The target is the glycine cleavage system H protein from Bacteroidota.

Target sequence (residues cited without a prefix): MELPKDLHYFKEHTWVRIENKTATVGITAFAQKELGEIVYVDLPNVNHNFKQDEVFGSVEAIKTVSDLFMPLSGKIIETNEQLLKEPTLVNSNPFDNGWMVKIEIEDLRETENLLTAEQYAQLNN

Starting antibody Fv (heavy chain H: and light chain L:, each numbered sequentially): VH: EVQLVQSGAEVKKPGSSVKVSCKASGYTLDDYIDHWVRQAPGQGLEWIGEIDTDDGEAKYNQKFKDRATLTVDKSTSTAYMELSSLRSEDTAVYYCARSPSRRRRPPFPVWGQGTLVTVSS VL: DIQMTQSPSSVSASVGDRVTITCKASQSVSDYLAWYQQKPGKSPKLLIYKVGNLQSGVPSRFSDSGSGTDFTLTISSLQPEDFATYFCQQYYNYPRTFGGGTKVEIK

The two are predicted to dock like this:
């Protein structure tokens, strides 16, 4: 699967689009393929804070449930409410309409712990 | 609507075992996780373990791993908790609780009425 | 194991009072915290889960807040049926652990 090169990636299969001091977070095309059809996404409330590598939610597929790991420390400023009605957007459009949360980044230096598309691809082959 | 009905109170001697049952009232074939929690007199709540009713997989609090056995009989919608090598400090009310298995990290929305187990010589 | 510390251990209050109970975790539990009410001789009853999610049938006078390690339960206007013991519980990691409880008593 093609990995957008303008994104950052996390070892626990989340992607991050950084825009100034905010970020949009979702799961990779690899992660949704491994999970299969998503039937439910459990996301946190707005204004809640999470640290890098902390579980912030979960995704439920037909045969398995997986944790969602925060790629950067931050505060939830927006959640994708479309996933309540159409969770399969995570499968069909993981890097765009399948986004999960937007955060206000706490510490931009944590981006040093993120992976490029190339590094992520090598790790997950 | 699900209600959990537990077996009656037990009086046991030290060194023996107890097996507490927890039966869901009504019909269910849905997947659940059954939890076991105890409460010693005048004290708080202590999680013993949980069992997934679909595949029978159990997870235990390490404190109880060598003495507790969780099982489920899906055909009768009944969960069991057996605690062996009983001691006086095992005197407590033992609760079962149920949560849906479709969610990772569910809270405990449904509880049984509790079973008093008294361990005395 | 994640230790859950509740305070106060008891509170005396009157009908109509605002009651606040705190719960501290020894390490982050993210949002995976629940509050239970227990009346004497009865099993616990789930009130709130995953911070901010009221269980069906629970009155809106119950609310909670917090994340990570510090959490609060608030009863905005205490009613006669609210005199009970309240427990917090983390369900972020195994083993699941509970706070020591807070007894709310009639003044």
């Amino acid at each position: 699967m093609e990995l957008p090169k303008d994104l950052h990636y996390f070892k626990e299969h989340t992607w991050v689009r950084i825009e100034n001091k905010t970020a949009t977070v979702g799961i990779t095309a690899f992660a949704q393929k491994e999970l299969g059809e998503i039937v439910y996404v459990d996301l946190p409330n707005v204004n809640h804070n999470f640290k890098q590598d902390e579980v912030f939610g979960s995704v439920e597929a037909i045969k398995t449930v997986s944790d969602l790991f925060m790629p950067l420390s931050g505060k939830i400023i927006e959640t994708n409410e479309q996933l309540l009605k159409e969770p399969t957007l995570v499968n069909s459009n993981p890097f765009d309409n399948g986004w999960m949360v937007k955060i206000e980044i706490e510490d931009l230096r944590e981006t040093e712990n993120l992976l490029t598309a190339e590094q992520y691809a090598q790790l997950n082959n | 609507e699900v209600q959990l009905v537990q077996s009656g109170a037990e009086v046991k001697k030290p060194g023996s075992s107890v097996k507490v049952s927890c039966k869901a009232s009504g019909y269910t074939l849905d997947d659940y996780i059954d939890h076991w929690v105890r409460q010693a007199p005048g004290q708080g709540l202590e999680w013993i373990g949980e069992i997934d009713t679909d595949d029978g997989e159990a997870k235990y609090n390490q404190k109880f791993k060598d003495r507790a056995t969780l099982t489920v009989d899906k055909s009768t919608s009944t969960a069991y908790m057996e605690l062996s090598s009983l001691r006086s400090e095992d005197t407590a009310v033992y609760y079962c609780a149920r949560s849906p298995s479709r969610r990772r990290r569910p809270p405990f929305p449904v509880w049984g009425q509790g079973t008093l187990v008294t361990v005395s010589s | 194991d994640i230790q859950m510390t509740q305070s106060p251990s008891s509170v005396s209050a009157s009908v109509g009072d605002r009651v606040t109970i705190t719960c501290k975790a020894s390490q982050s539990v993210s949002d995976y915290l629940a509050w239970y009410q227990q009346k004497p001789g009865k099993s616990p009853k789930l009130l709130i889960y995953k911070v901010g999610n009221l269980q069906s049938g629970v009155p809106s006078r119950f609310s909670d807040s917090g994340s990570g390690t510090d959490f609060t339960l608030t009863i905005s206007s205490l009613q006669p049926e609210d005199f009970a013991t309240y427990f917090c519980q983390q369900y972020y990691n195994y083993p699941r652990t509970f706070g020591g409880g807070t007894k709310v008593e009639i003044k």

All structures and effects on binding described here are computed predictions, and none has been tested by experiment.

Q: H:Arg102 grazes the target's Val39, Glu60 and Val65, while L:Tyr32 rests against Val55. What does H:Arg102Leu + L:Tyr32His do?

A: It is expected to reduce affinity, so the starting design remains the current lead. Neither new side chain can be placed reliably. The smaller histidine may cover Val55 less well, but either mutation could be responsible.

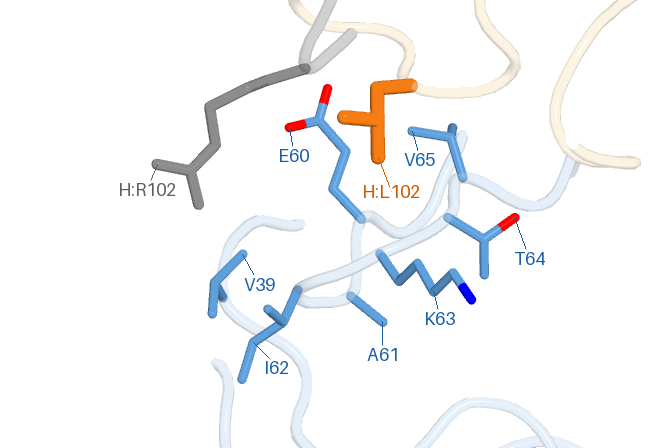
H:Arg102Leu near target Val39, Glu60 and Val65, with the old side chain gray, the new one orange and target residues blue. Each close-up shows one of several predicted models, with close polar atoms joined by dashes; a bond that most other predictions lack is treated as absent in the text.

Q: L:Tyr92 lies against Val55 and hydrogen-bonds to its backbone. How does H:Arg102Phe + L:Tyr92Asn fare, changing it along with the lightly engaged arginine?

A: This pair is expected to reduce affinity. Its binding geometry is uncertain, though asparagine plausibly offers Val55 less nonpolar surface than an aromatic ring does.

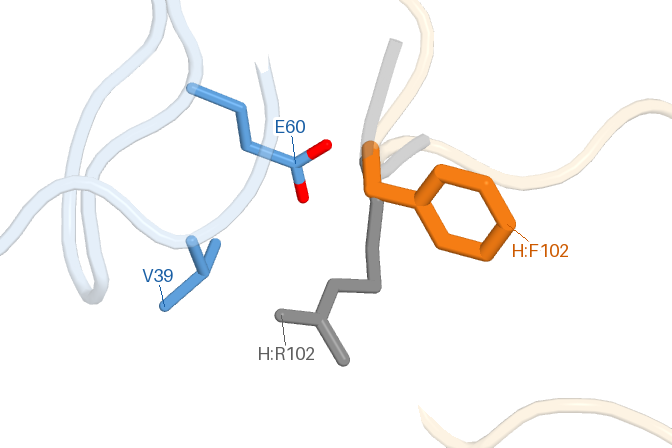
H:Arg102Phe, overlaid on the current lead's pose, beside target Val39 and Glu60.

Q: In CDR-H3, H:Arg104 and H:Arg105 both form salt bridges with Asp67, and they touch Val65 and Val55, respectively. What follows from H:Arg104Ser + H:Arg105Ile?

A: Reduced affinity is expected. No dependable structure emerges, but removing both positive charges probably leaves the acidic Asp67 without a partner.

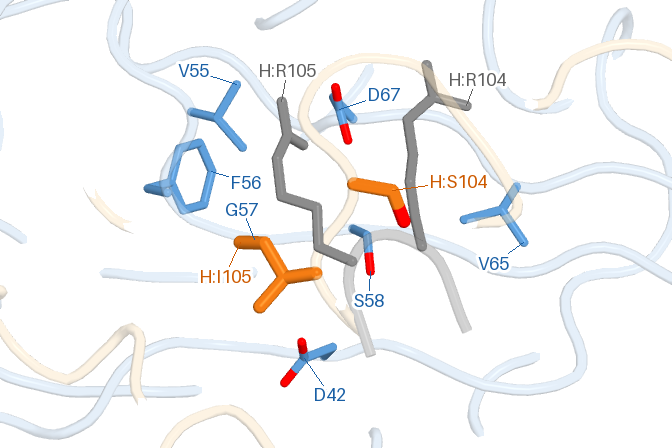
H:Arg104Ser + H:Arg105Ile with target Val55, Val65 and Asp67.

Q: L:Ser30 sits against Phe50 and Glu54 and hydrogen-bonds to the Val55 backbone, whereas H:Ser99 and L:Tyr91 make no lasting target contact. What about H:Ser99Thr + L:Ser30Gly + L:Tyr91His?

A: The candidate is expected to reduce affinity, and its contacts are unresolved. Glycine may loosen CDR-L1, or the other mutations may disturb the loops indirectly.

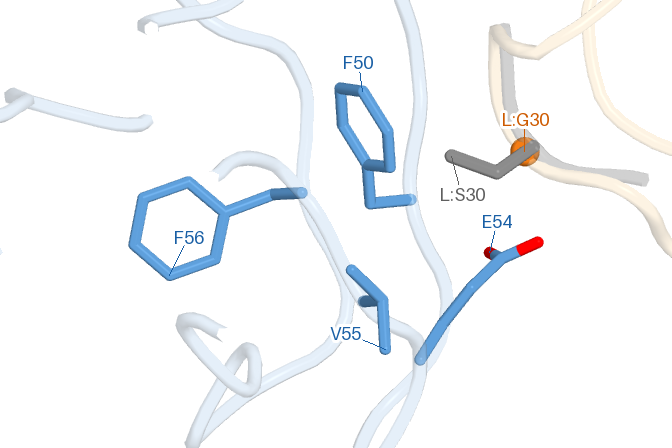
L:Ser30Gly beside target Phe50, Glu54 and Val55.

Q: H:Arg105 pairs with Asp67 and, like L:Tyr32, touches Val55. What is the effect of H:Arg105Lys + L:Tyr32Glu?

A: Together they are expected to reduce affinity, with no clear bound arrangement. Lysine keeps the charge but lacks arginine's broad hydrogen-bonding tip, and glutamate may be unwelcome on this acidic surface.

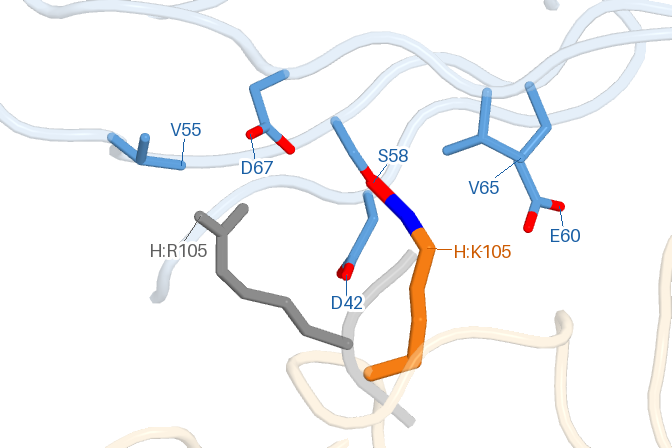
H:Arg105Lys near target Val55 and Asp67.

Q: H:Arg103 leans on Tyr40 and hydrogen-bonds to it, while H:Arg104 engages Val65 and Asp67. How does H:Arg103Leu + H:Arg104Val compare with the current lead?

A: The expected result is reduced affinity. The new residues' positions are uncertain, but purely hydrocarbon side chains cannot replace those polar interactions, which may account for the loss.

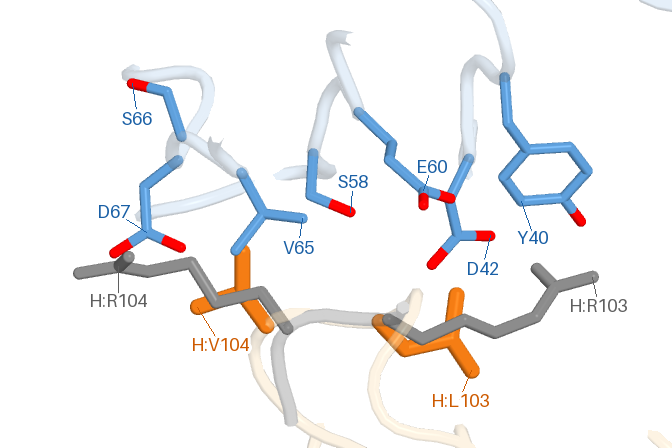
H:Arg103Leu + H:Arg104Val with target Tyr40, Val65 and Asp67.

Q: What happens when H:Arg102Tyr + H:Arg103Met replaces the arginine skimming Val39, Glu60 and Val65 and the one bonded to Tyr40?

A: This is expected to reduce affinity. Without a trustworthy pose, one can only suggest that the loop misses its positive charge or its hydrogen bond to Tyr40.

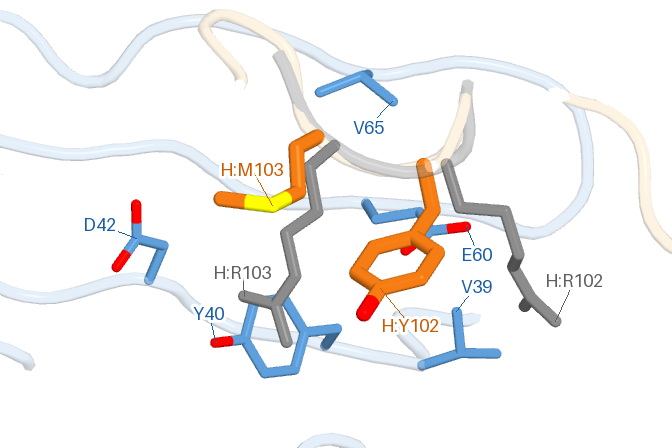
H:Arg102Tyr + H:Arg103Met near target Val39, Tyr40 and Glu60.

Q: L:Asp31 hydrogen-bonds to His48 and touches Phe50, L:Ser30 bonds to the Val55 backbone, and H:Arg105 pairs with Asp67. What comes of H:Arg105Asn + L:Ser30Gln + L:Asp31Ser?

A: The combination is expected to reduce affinity, and its interface is poorly defined. Losing the salt bridge is a likely cost, although the CDR-L1 mutations may contribute.

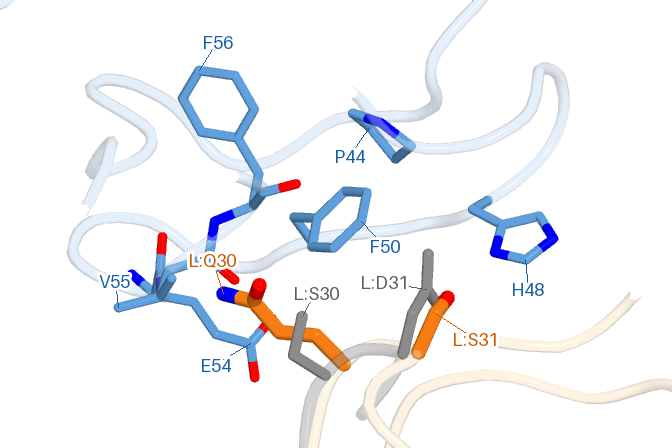
L:Ser30Gln + L:Asp31Ser, overlaid on the current lead's pose, with target His48, Phe50 and Val55.

Q: In CDR-L2, L:Val51 rests on His48 and bonds through its own backbone to Asn45, which L:Gly52 only brushes. How does L:Val51Ser + L:Gly52His do?

A: Affinity is expected to fall, leaving the starting design as the current lead. The new contacts cannot be assigned. Serine may give up packing against His48, or histidine may crowd the loop.

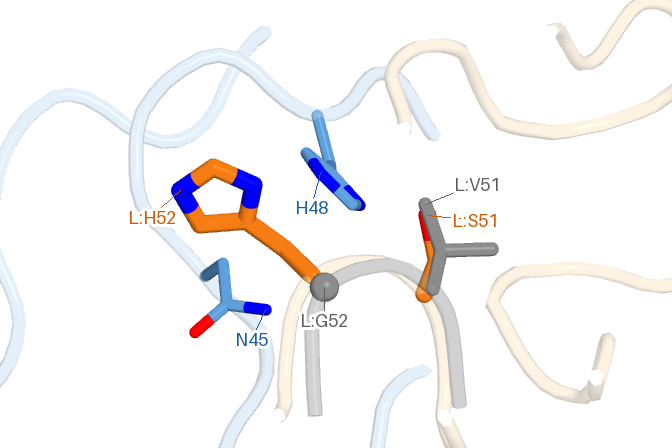
L:Val51Ser + L:Gly52His beside target Asn45 and His48.

Q: L:Tyr92Phe removes the hydroxyl from the CDR-L3 residue that touches Val55 and bonds to its backbone. What is the result?

A: It is expected to enhance affinity, and this candidate becomes the current lead. L:Phe92 still lies against Val55, but the hydrogen bond disappears, as does the contact between L:Tyr32 and Val55. These contacts do not explain the gain, though phenylalanine may be easier to bury in this arrangement.

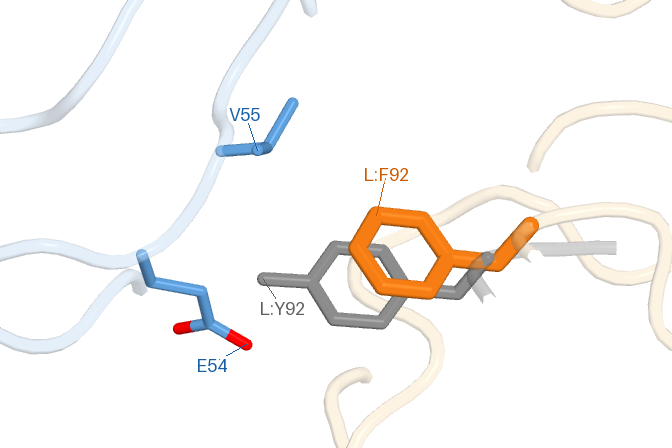
L:Tyr92Phe next to target Glu54 and Val55.

Q: In the current lead, H:Arg105 retains its salt bridge to Asp67. What does H:Arg105Phe do alone?

A: It is expected to reduce affinity sharply. The ring has no reliable placement, but the single mutation shows that this position matters, probably because a neutral aromatic group cannot pair with a carboxylate as arginine does.

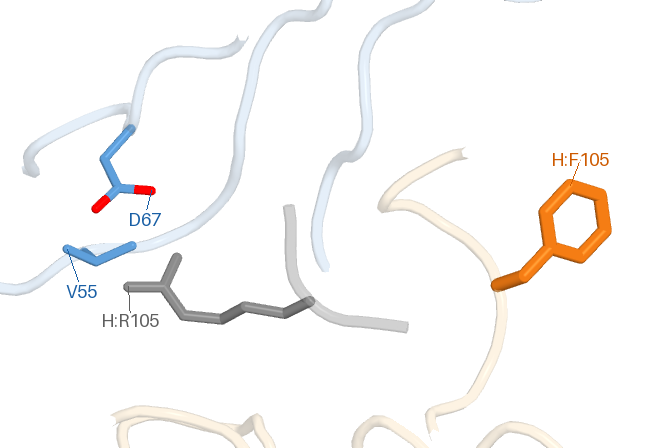
H:Arg105Phe, overlaid on the current lead's pose, with target Val55 and Asp67.

Q: L:Ser28 hydrogen-bonds to Glu54, and H:Arg105 pairs with Asp67. How does H:Arg105Val + L:Ser28Arg fare?

A: A large reduction in affinity is expected. The binding mode is unclear, but any attraction between the new arginine and Glu54 apparently fails to offset the lost Asp67 salt bridge.

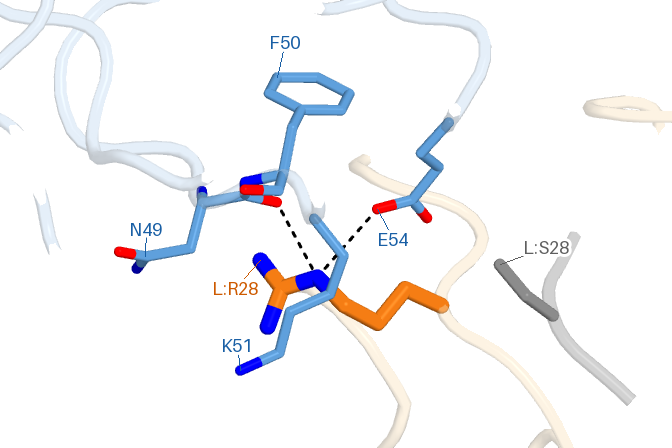
L:Ser28Arg near target Phe50, Lys51 and Glu54.

Q: H:Arg104 touches Val65 and pairs with Asp67, H:Pro106 has no stable target contact, and L:Asp31 rests on and bonds to His48. What about H:Arg104Gln + H:Pro106Ser + L:Asp31Ile?

A: This candidate is expected to enhance affinity greatly, and all three mutations pass into the current lead. H:Gln104 stays against Val65 and hydrogen-bonds through its backbone to Glu60, while L:Ile31 settles against Pro44 and Phe50. Elsewhere, H:Asp55 gains a salt bridge to Lys63 and L:Ser28 loses its bond to Glu54.

Isoleucine plausibly suits the nonpolar proline and phenylalanine better than aspartate does, and removing H:Pro106 may let CDR-H3 adjust. The gain cannot be credited to any one mutation.

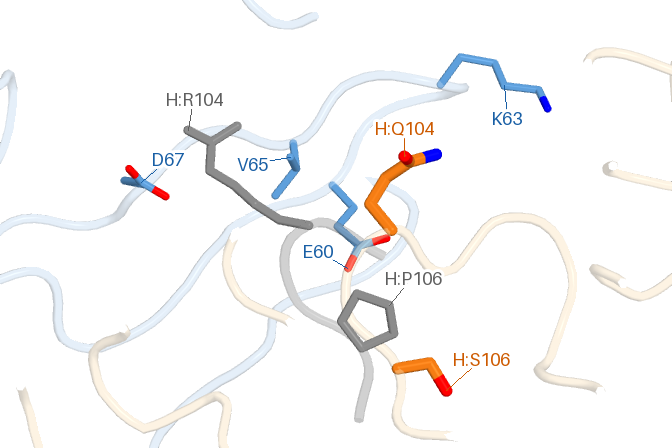
H:Arg104Gln + H:Pro106Ser with target Glu60, Lys63, Val65 and Asp67.

Q: H:Asp52 in CDR-H2 forms a salt bridge with Lys63, and L:Phe92 touches Val55. What follows from H:Asp52Tyr + L:Phe92Tyr?

A: Enhanced affinity is expected, and both mutations are carried forward. H:Tyr52 lies against Lys63, L:Tyr92 now touches and hydrogen-bonds to Asp67, and H:Arg105 gains contact with Val65.

The H:Tyr52 ring may cover the lysine's hydrocarbon stem while nearby binder acids satisfy its charge. The restored L:Tyr92 has a different partner from the one it starts with, which could explain why its hydroxyl is dispensable earlier yet acceptable here. Neither mutation is tested alone in this setting.

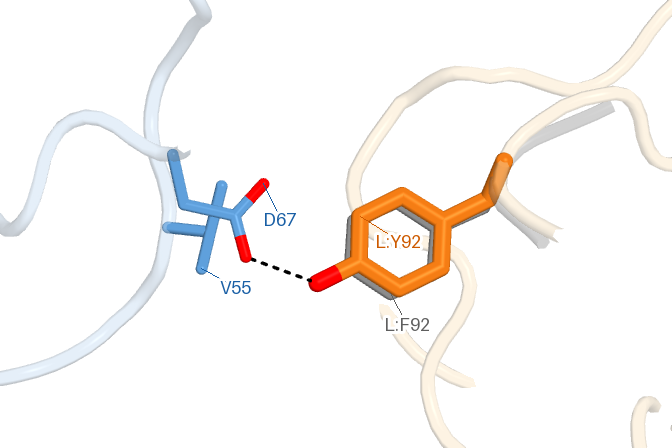
L:Phe92Tyr with target Val55 and Asp67.

Q: H:Arg105 now lies against Val65 while pairing with Asp67. What is the effect of H:Arg105Val?

A: This single mutation is expected to reduce affinity severely. No reliable pose results, but a short, uncharged valine cannot keep the salt bridge, which is the likely cause.

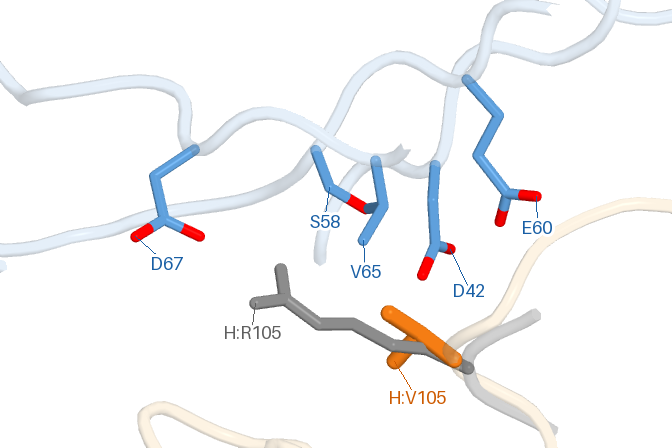
H:Arg105Val, overlaid on the current lead's pose, near target Val65 and Asp67.

Q: H:Arg103 rests on Tyr40, H:Arg105 engages Val65 and Asp67, and L:Gly52 grazes Asn45. How does H:Arg103His + H:Arg105Glu + L:Gly52Asn compare?

A: Affinity is expected to drop steeply. The contacts are uncertain, but reversing the charge beside Asp67 probably turns attraction into repulsion, and the other mutations may add to the cost.

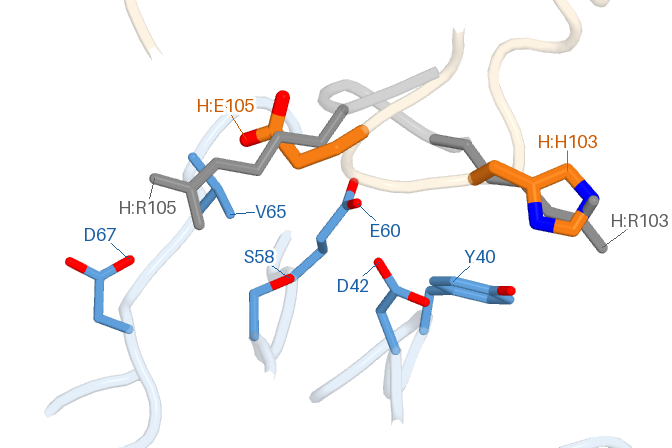
H:Arg103His + H:Arg105Glu, overlaid on the current lead's pose, with target Tyr40, Val65 and Asp67.

Q: H:Gln104 hydrogen-bonds with Glu60 and the Lys63 backbone and touches Lys63 and Thr64. H:Arg105 contacts Val65 and, like L:Tyr92, holds Asp67. What does H:Gln104Arg + H:Arg105Met + L:Tyr92Lys do?

A: It is expected to reduce affinity greatly, so the current lead stands. H:Arg104 and H:Met105 both touch Val65, L:Lys92 forms a salt bridge with Asp67, and L:Ser67 gains a hydrogen bond to Glu54. The relocated salt bridge apparently cannot make up for the interactions that the glutamine, arginine and tyrosine provide.

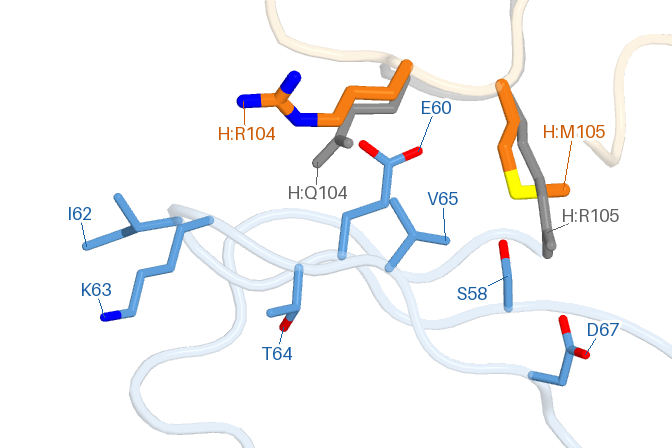
H:Gln104Arg + H:Arg105Met near target Glu60, Lys63, Val65 and Asp67.

The best design overall carries H:Asp52Tyr + H:Arg104Gln + H:Pro106Ser + L:Asp31Ile. These mutations are expected to enhance affinity greatly over the start, and the interface is modelled with confidence.

Final sequence: VH: EVQLVQSGAEVKKPGSSVKVSCKASGYTLDDYIDHWVRQAPGQGLEWIGEIYTDDGEAKYNQKFKDRATLTVDKSTSTAYMELSSLRSEDTAVYYCARSPSRRQRSPFPVWGQGTLVTVSS VL: DIQMTQSPSSVSASVGDRVTITCKASQSVSIYLAWYQQKPGKSPKLLIYKVGNLQSGVPSRFSDSGSGTDFTLTISSLQPEDFATYFCQQYYNYPRTFGGGTKVEIK

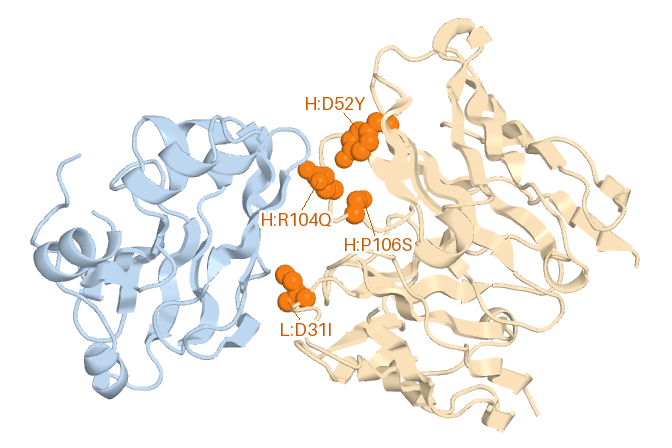
The whole final complex, with the target pale blue, the binder pale orange and side chains that differ from the start as orange spheres.

The predictions most clearly favor keeping H:Arg105, which pairs with the target's Asp67 and lies against Val65. Every candidate that replaces it has lower expected affinity, and phenylalanine or valine alone causes a large predicted loss. Around it, the favored design places H:Arg103 on Tyr40, a neutral, polar H:Gln104 by Glu60, Lys63 and Thr64, and an aromatic residue at L:92, where tyrosine can bond to Asp67. Lys63 is met by the ring of H:Tyr52 and the acids H:Asp55 and H:Glu57.

On the light chain, the models favor nonpolar side chains at L:Ile31, against Pro44 and Phe50, and at L:Val51, against His48. The small L:Ser30 bonds to the Val55 backbone, L:Tyr32 bonds to Asp42 and Ser58, and the positive L:Lys50 pairs with Asp42.

The predictions disfavor hydrophobic replacements for the CDR-H3 arginines, new acids facing the target's acidic surface, and loss of the large rings at L:32 and L:92. Most of these preferences rest on combined mutations or modelled contacts, so they are less certain than the preference for H:Arg105.